# Recognition of a helical surface on Pal by a nanobody

An arginine projects from the middle of a helix in Pal, the bacterial peptidoglycan-associated lipoprotein, offering a charged tip for hydrogen bonds and a long stem for packing. This helix, which also presents glutamates, leucines and lysines, formed most of the site for a designed nanobody. All structures here were computed, and every change in binding was a prediction rather than a measurement.

Target sequence: MGTVYFPFNASDLTEEARATLAQNADYLARRPDTKVQIEGHCDNRGSTEYNLALGERRALSVKAYLVKLGVAPDRMEVISYGEERPADPDQSEEAFARNRRAEFKPLSP

Starting nanobody: QVQLQESGGGLVQAGGSLRLSCAASGSTPRIYASGWYRQAPGKQREFVAISYSKGIIYAGSVKGRFTISRDNAKNTVYLQMNSLEPEDTAVYYCNVLYDVDWYWGQGTQVTVSA

Co-folded model of the target and the binder:
């Protein structure tokens, strides 16, 4: 399942994120026993509490969209790591863009 | 199409209480998640609280004093603010997830005098 990305300080879904989520919804539809954790992540600009909340909002946006596409809500759990789990620890704009994301982790088969 | 209106702000003495409300207008889906943020003059917007079906998170500075809640039948979100301090003075904004989009209110002023 593909990772979705966000602009700086944003939690609304881009068109690219919505396209990725349509593919992820298809994957989950083909595997009805699969449950997933949706992890919200941020770059490290802003306070830790602000980014924890921003990560939560990102993961909630993703879940809401997948529910609209027909994925049962009880198949998805939301968590935020804020800025604490960077995909790329560099301080470049390219690294920041890779860190502003929501990831999918399997919880069950 | 969705408009949020905060209310309940005002002037209060330190130690006092206020209850903020955030109501949606128009024909809208039910609230999926909600939160409150605040911004004092010359400062960046800061997180206050977020609530969703499985949890509530509060900023450390308000934990134990503020309570977020909602009435789904009225599509209204609340922030109960107790034991107010002058440092709580700010414009308070609600932030609500309707359907698949986040919406912001226009803000309500809270002023806490010593």

Residues are numbered sequentially along each chain, not by an antibody convention. In the starting model, the binder's framework residues Y37, F47 and G60 met target E49, Y50, A53 and R57. CDR2 lay over the middle of the helix, and CDR3 extended to target K68 and a neighboring loop. Each candidate carried one edit to the parent sequence, meaning the best design at that point.

## 1. Y52F

Binder Y52, in CDR2, hydrogen-bonded to target E56 and rested against E56 and L60. Removing its hydroxyl with Y52F was predicted to weaken binding. The ring kept its packing but lost the hydrogen bond, which probably contributed in this parent sequence. Elsewhere, binder I57 gained contact with target L52, and binder W102 lost contact with target L60.

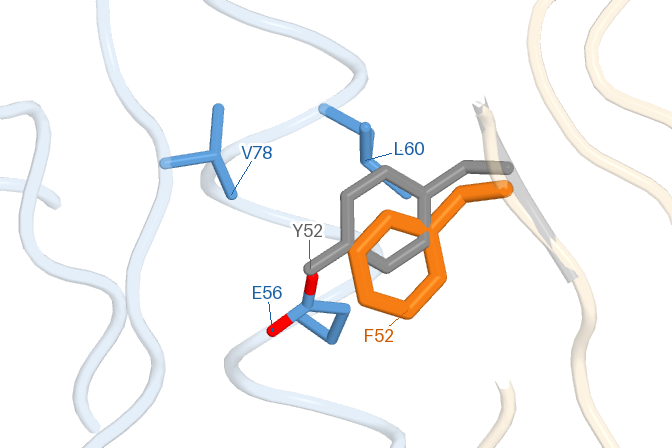
Y52F is shown with the old side chain in gray, the new one in orange, and target E56, L60 and V78 in blue. Each close-up shows one of several predicted models, with close polar atoms joined by dashes; the text counts only contacts that most of the models share.

## 2. Y52I

Y52I replaced the same tyrosine, beside target E56 and L60, with a branched aliphatic residue. Predicted binding was reduced. Isoleucine touched both target residues but could not hydrogen-bond, suggesting that nonpolar contact alone did not replace the tyrosine in this setting.

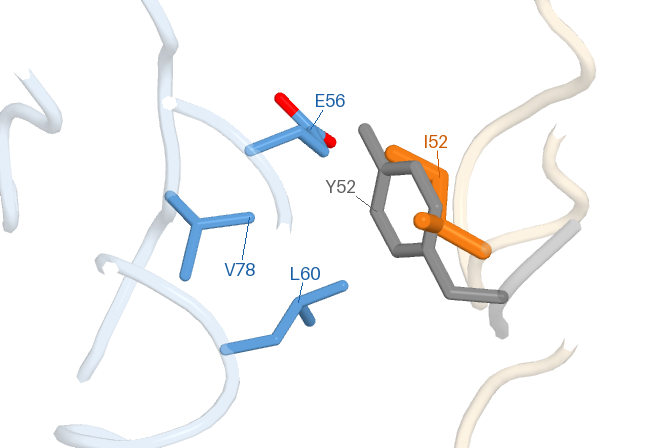
Y52I is shown with target E56, L60 and V78.

## 3. L97I

In CDR3, binder L97 lay against target L60. Exchanging it for its isomer, L97I, was computed to be highly unfavorable. No reliable bound arrangement emerged, so there were no new contacts to interpret. Isoleucine branches closer to the backbone than leucine, and that shape may have fitted poorly.

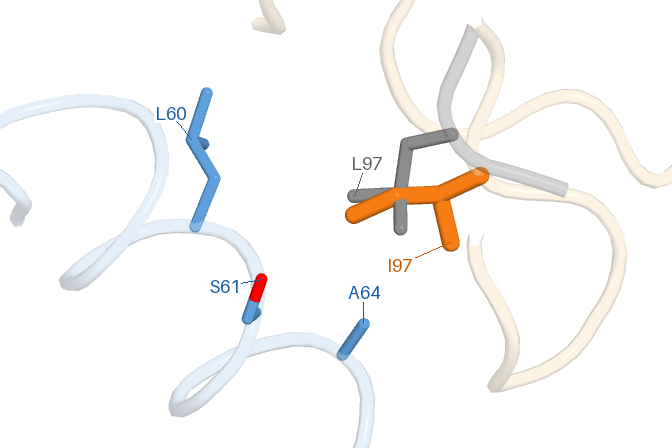
L97I is shown with target L60, S61 and A64.

## 4. I57L

I57L made the reverse exchange in CDR2, where binder I57 leaned on target E56. The edit was predicted to be beneficial and was carried forward. Leucine contacted target L52 instead, and another leucine was plausibly a better partner for a hydrocarbon side chain than a glutamate had been.

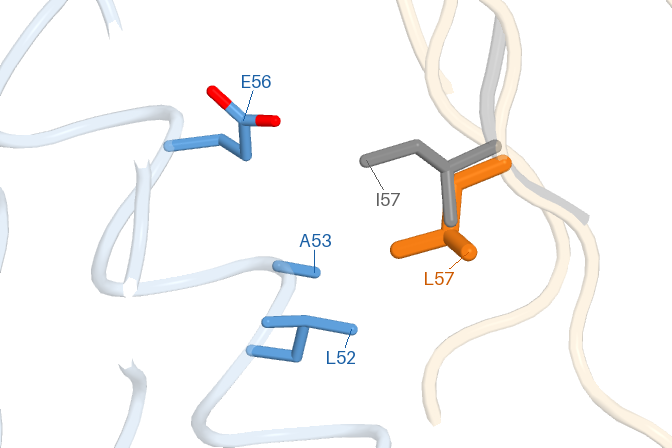
I57L is shown with target L52, A53 and E56.

## 5. W102I

Binder W102, in CDR3, lay against target S11, R57 and L60. It hydrogen-bonded to target S61 and the backbone of R57, and through its own backbone to D12. Replacing it with W102I led to a predicted loss. The nanobody adopted a different pose, with I102 touching target Q23. The broad indole ring and its hydrogen-bond donor had probably helped fix the original placement.

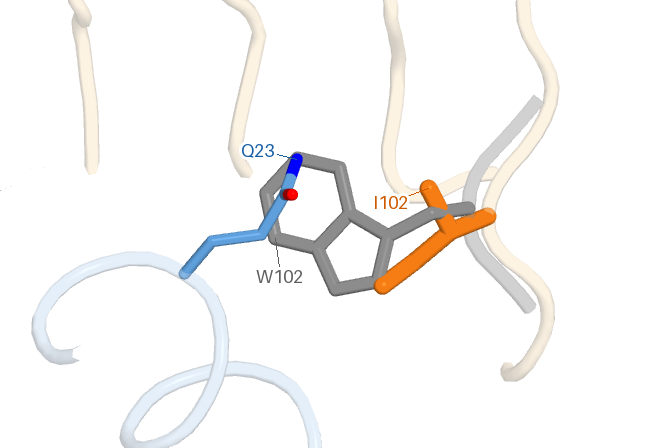
W102I is shown with target Q23, with the old binder laid onto the new pose.

## 6. W102L

W102L put leucine in place of the same tryptophan, which bridged the target's helix and its S11–D12 loop. This was predicted to be strongly deleterious. The nanobody could not be placed with confidence. Together with the isoleucine result, this suggested that hydrophobicity alone was insufficient here.

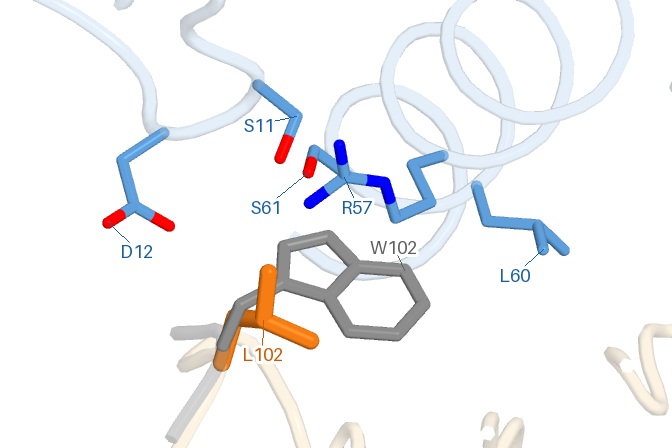
The W102L variant is laid onto the earlier pose, with target S11, D12, R57, L60 and S61.

## 7. L97G

L97G removed the binder side chain that met target L60. Predicted binding was greatly reduced, and the model gave no dependable complex. Glycine offered nothing to pack with and may also have loosened CDR3.

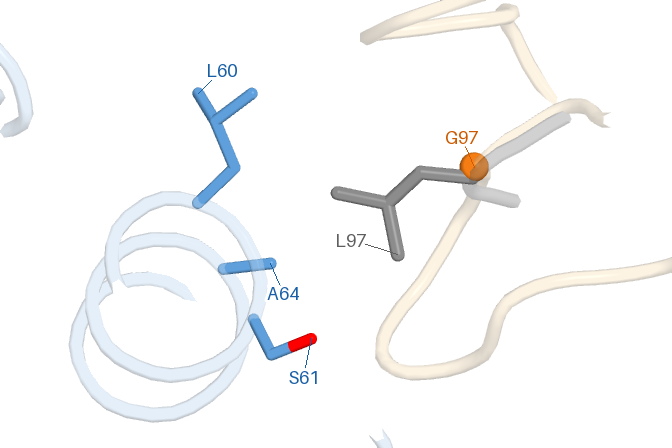
The L97G variant is laid onto the earlier pose, with target L60, S61 and A64.

## 8. L97Y

L97Y introduced a large aromatic residue at the same contact with target L60. The result was a large predicted loss. Tyrosine still reached L60, but the pose shifted. Binder Y37 and F47 lost packing against target E49, Y50 and A53, while binder Y37 settled against target R57 and binder Y52 against target L52 and A53. With isoleucine, glycine and tyrosine all disfavored, the position appeared to need leucine's particular size and shape.

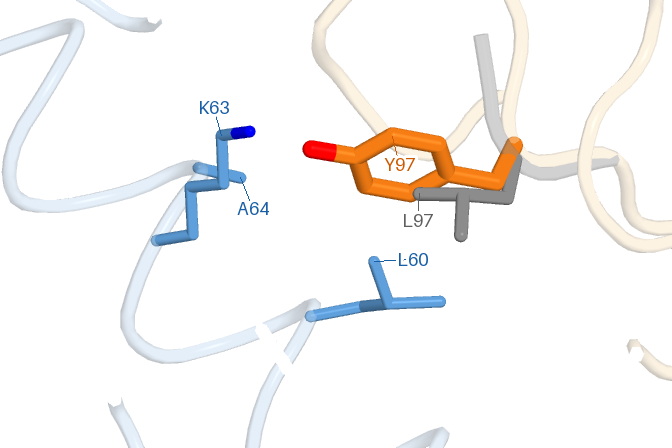
L97Y is shown with target L60, K63 and A64, with the old binder laid onto the new pose.

## 9. D99I

Binder D99, in CDR3, formed a salt bridge with target K68. D99I, which removed the charge, was predicted to weaken binding severely. No trustworthy pose remained. Loss of the ion pair was a likely cause, although a change in loop conformation could also have contributed.

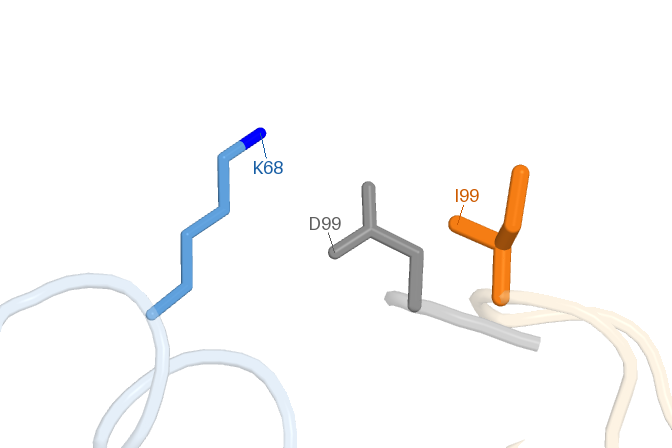
D99I is shown with target K68.

## 10. Y32Q

In the parent sequence, binder Y32 of CDR1 rested on target A64. Y32Q substituted a smaller, flexible amide. It was computed to be favorable and joined I57L in the parent sequence. Glutamine made no persistent contact with the target, so the contacts did not explain the gain.

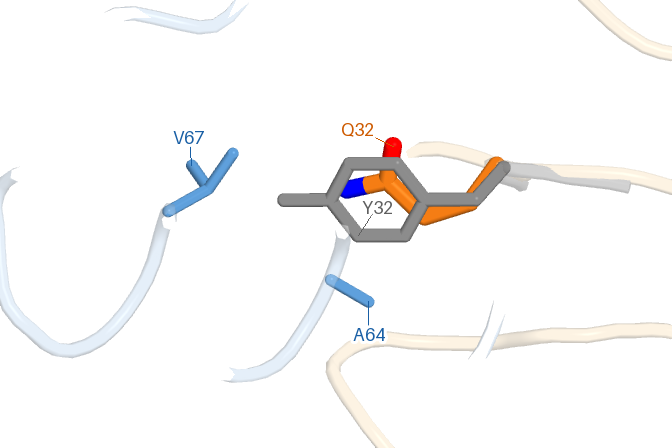
Y32Q is shown with target A64 and V67.

## 11. A59D

Binder A59, in CDR2, only grazed target E49. Adding a carboxylate with A59D was predicted to be highly deleterious. The aspartate sat close to the negative charge of E49, making repulsion the probable cause. Even a marginal contact could therefore restrict the choice of side chain.

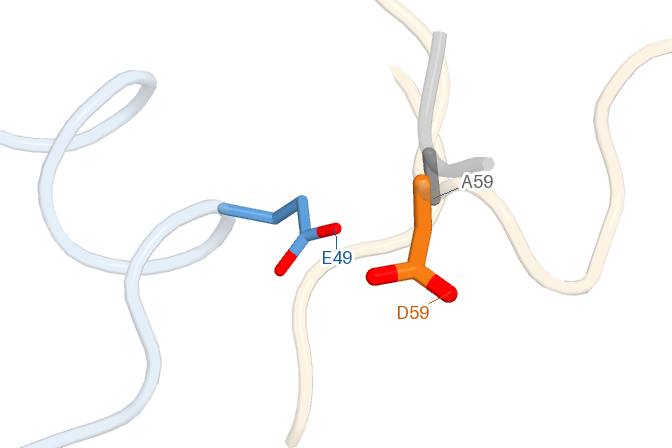
A59D is shown with target E49.

## 12. A33L

A33L enlarged a CDR1 alanine that lay just within reach of target L60. Predicted binding fell sharply. Leucine packed against L60, but the nanobody shifted. Binder I50 gained contact with target Y50 and R57, and the backbone of binder S51 bonded to R57, while binder Y37 and F47 lost their packing on target E49, Y50 and A53. As with L97Y, extra bulk near target L60 seemed to displace the framework.

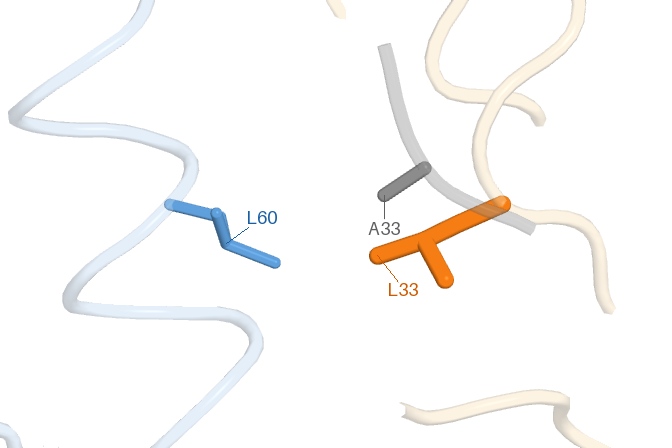
A33L is shown with target L60.

## 13. Y52F

Y52F was tried again, now in a parent sequence carrying Y32Q/I57L. Binder Y52 still hydrogen-bonded to target E56 and touched E56 and L60. This time predicted binding was essentially unchanged. Phenylalanine again kept the packing without the hydrogen bond, so the value of the hydroxyl apparently depended on the surrounding sequence.

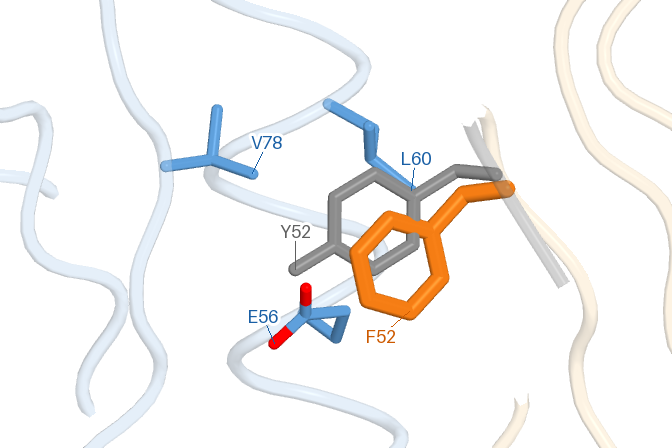
Y52F is shown with target E56, L60 and V78.

## 14. Y52E

Y52E replaced the tyrosine that contacted target E56 and L60 with an acidic residue. The edit was predicted to be neutral and was not kept. Glutamate retained contact with L60 while bringing its charge close to that of E56. The contacts did not show why like charges were tolerated here but not in A59D.

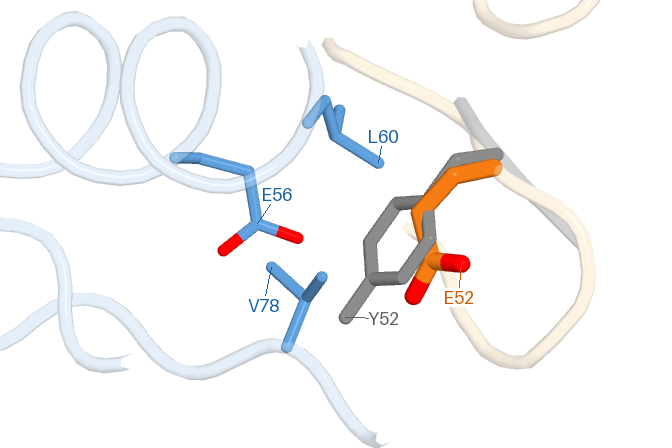
Y52E is shown with target E56, L60 and V78.

## 15. Y52S

Y52S removed the ring that lay on target E56 and L60, leaving a hydroxyl on a short side chain. Predicted binding was improved, and the edit entered the parent sequence. Serine hydrogen-bonded to E56 and still touched L60. Nearby, binder K54 traded its salt bridge with target E77 for packing against target V78. Making the hydrogen bond with less bulk may have let CDR2 fit more comfortably.

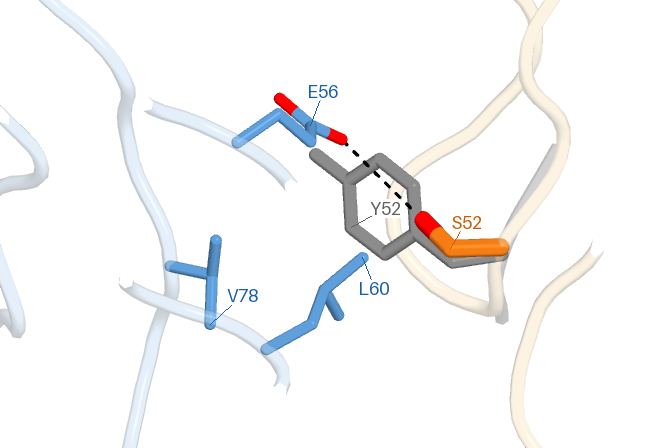
Y52S is shown with target E56, L60 and V78.

## 16. S52V

S52V exchanged the new serine, bonded to target E56 and touching L60, for a small nonpolar residue. It was computed to be unfavorable. Valine contacted both target residues without a hydrogen bond, and binder K54 lost its packing against target V78. Serine's advantage thus seemed to come from combining compactness with a hydroxyl.

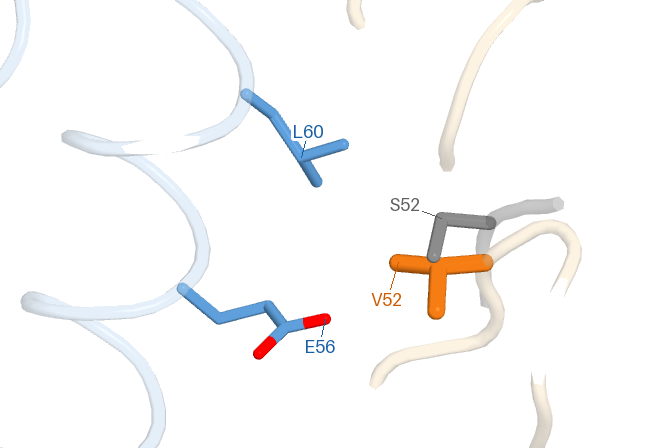
S52V is shown with target E56 and L60.

## 17. V100R

Binder V100, in CDR3, nestled against target A64, Y65 and K68. V100R, which introduced a long cationic side chain, was predicted to weaken binding greatly. The model did not settle on a credible complex. Crowding and repulsion from target K68 were both plausible causes, but neither could be confirmed.

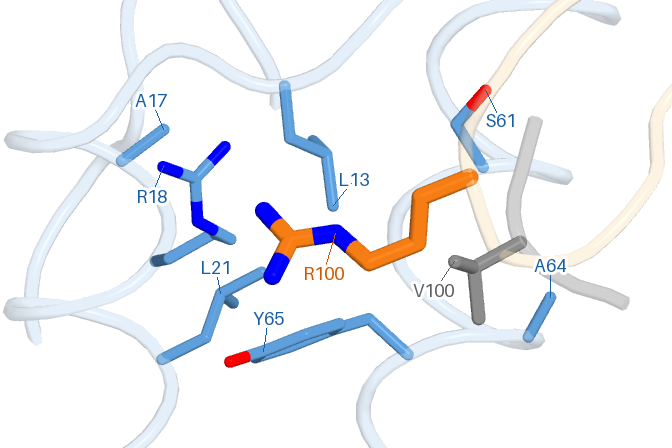
The V100R variant is laid onto the earlier pose, with target residues including R18, S61, A64 and Y65.

## What the target wanted from a binder

The best design carried Y32Q/Y52S/I57L. Its predicted binding was much improved over the start, and its interface was modelled with confidence.

Final nanobody: QVQLQESGGGLVQAGGSLRLSCAASGSTPRIQASGWYRQAPGKQREFVAISSSKGILYAGSVKGRFTISRDNAKNTVYLQMNSLEPEDTAVYYCNVLYDVDWYWGQGTQVTVSA

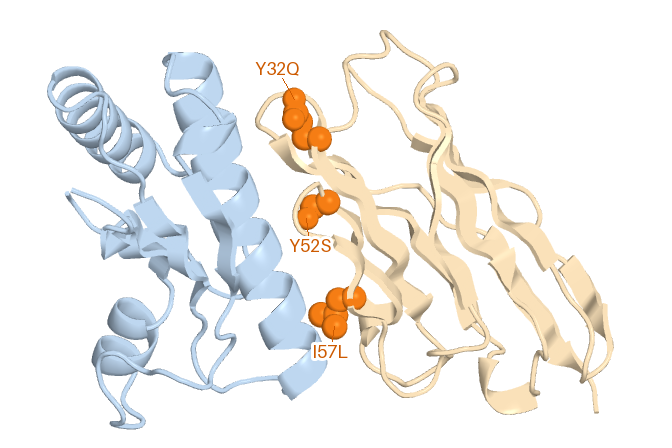
The final complex is shown with the target in pale blue, the binder in pale orange, and the side chains changed by Y32Q/Y52S/I57L as orange spheres.

The predictions favored a closely fitted CDR3. This meant tryptophan at binder position 102 against target R57, L60 and S61, and leucine at 97 against target L60. It also meant aspartate at 99 to pair with target K68, and a compact nonpolar valine at 100 against target A64, Y65 and K68. Every replacement tried at these positions reduced predicted binding.

At the other end of the helix, the binder's aromatic Y37 and F47 covered target E49, Y50 and A53. Binder Y37 also hydrogen-bonded to target R57, and the backbone of binder G60 to target E49. These framework residues were never edited, so their importance was inferred from the models alone.

The gains came from the other loops. The predictions preferred leucine at binder position 57, facing target L52, and serine at binder position 52, hydrogen-bonded to target E56, although that bond was not always needed to maintain predicted binding. Glutamine was preferred to tyrosine at binder position 32 for no evident reason at the interface.

The predictions disfavored added bulk at binder positions 33 and 97 beside target L60, an aspartate at 59 beside target E49, an arginine at 100, and aliphatic substitutes at 52 or 102.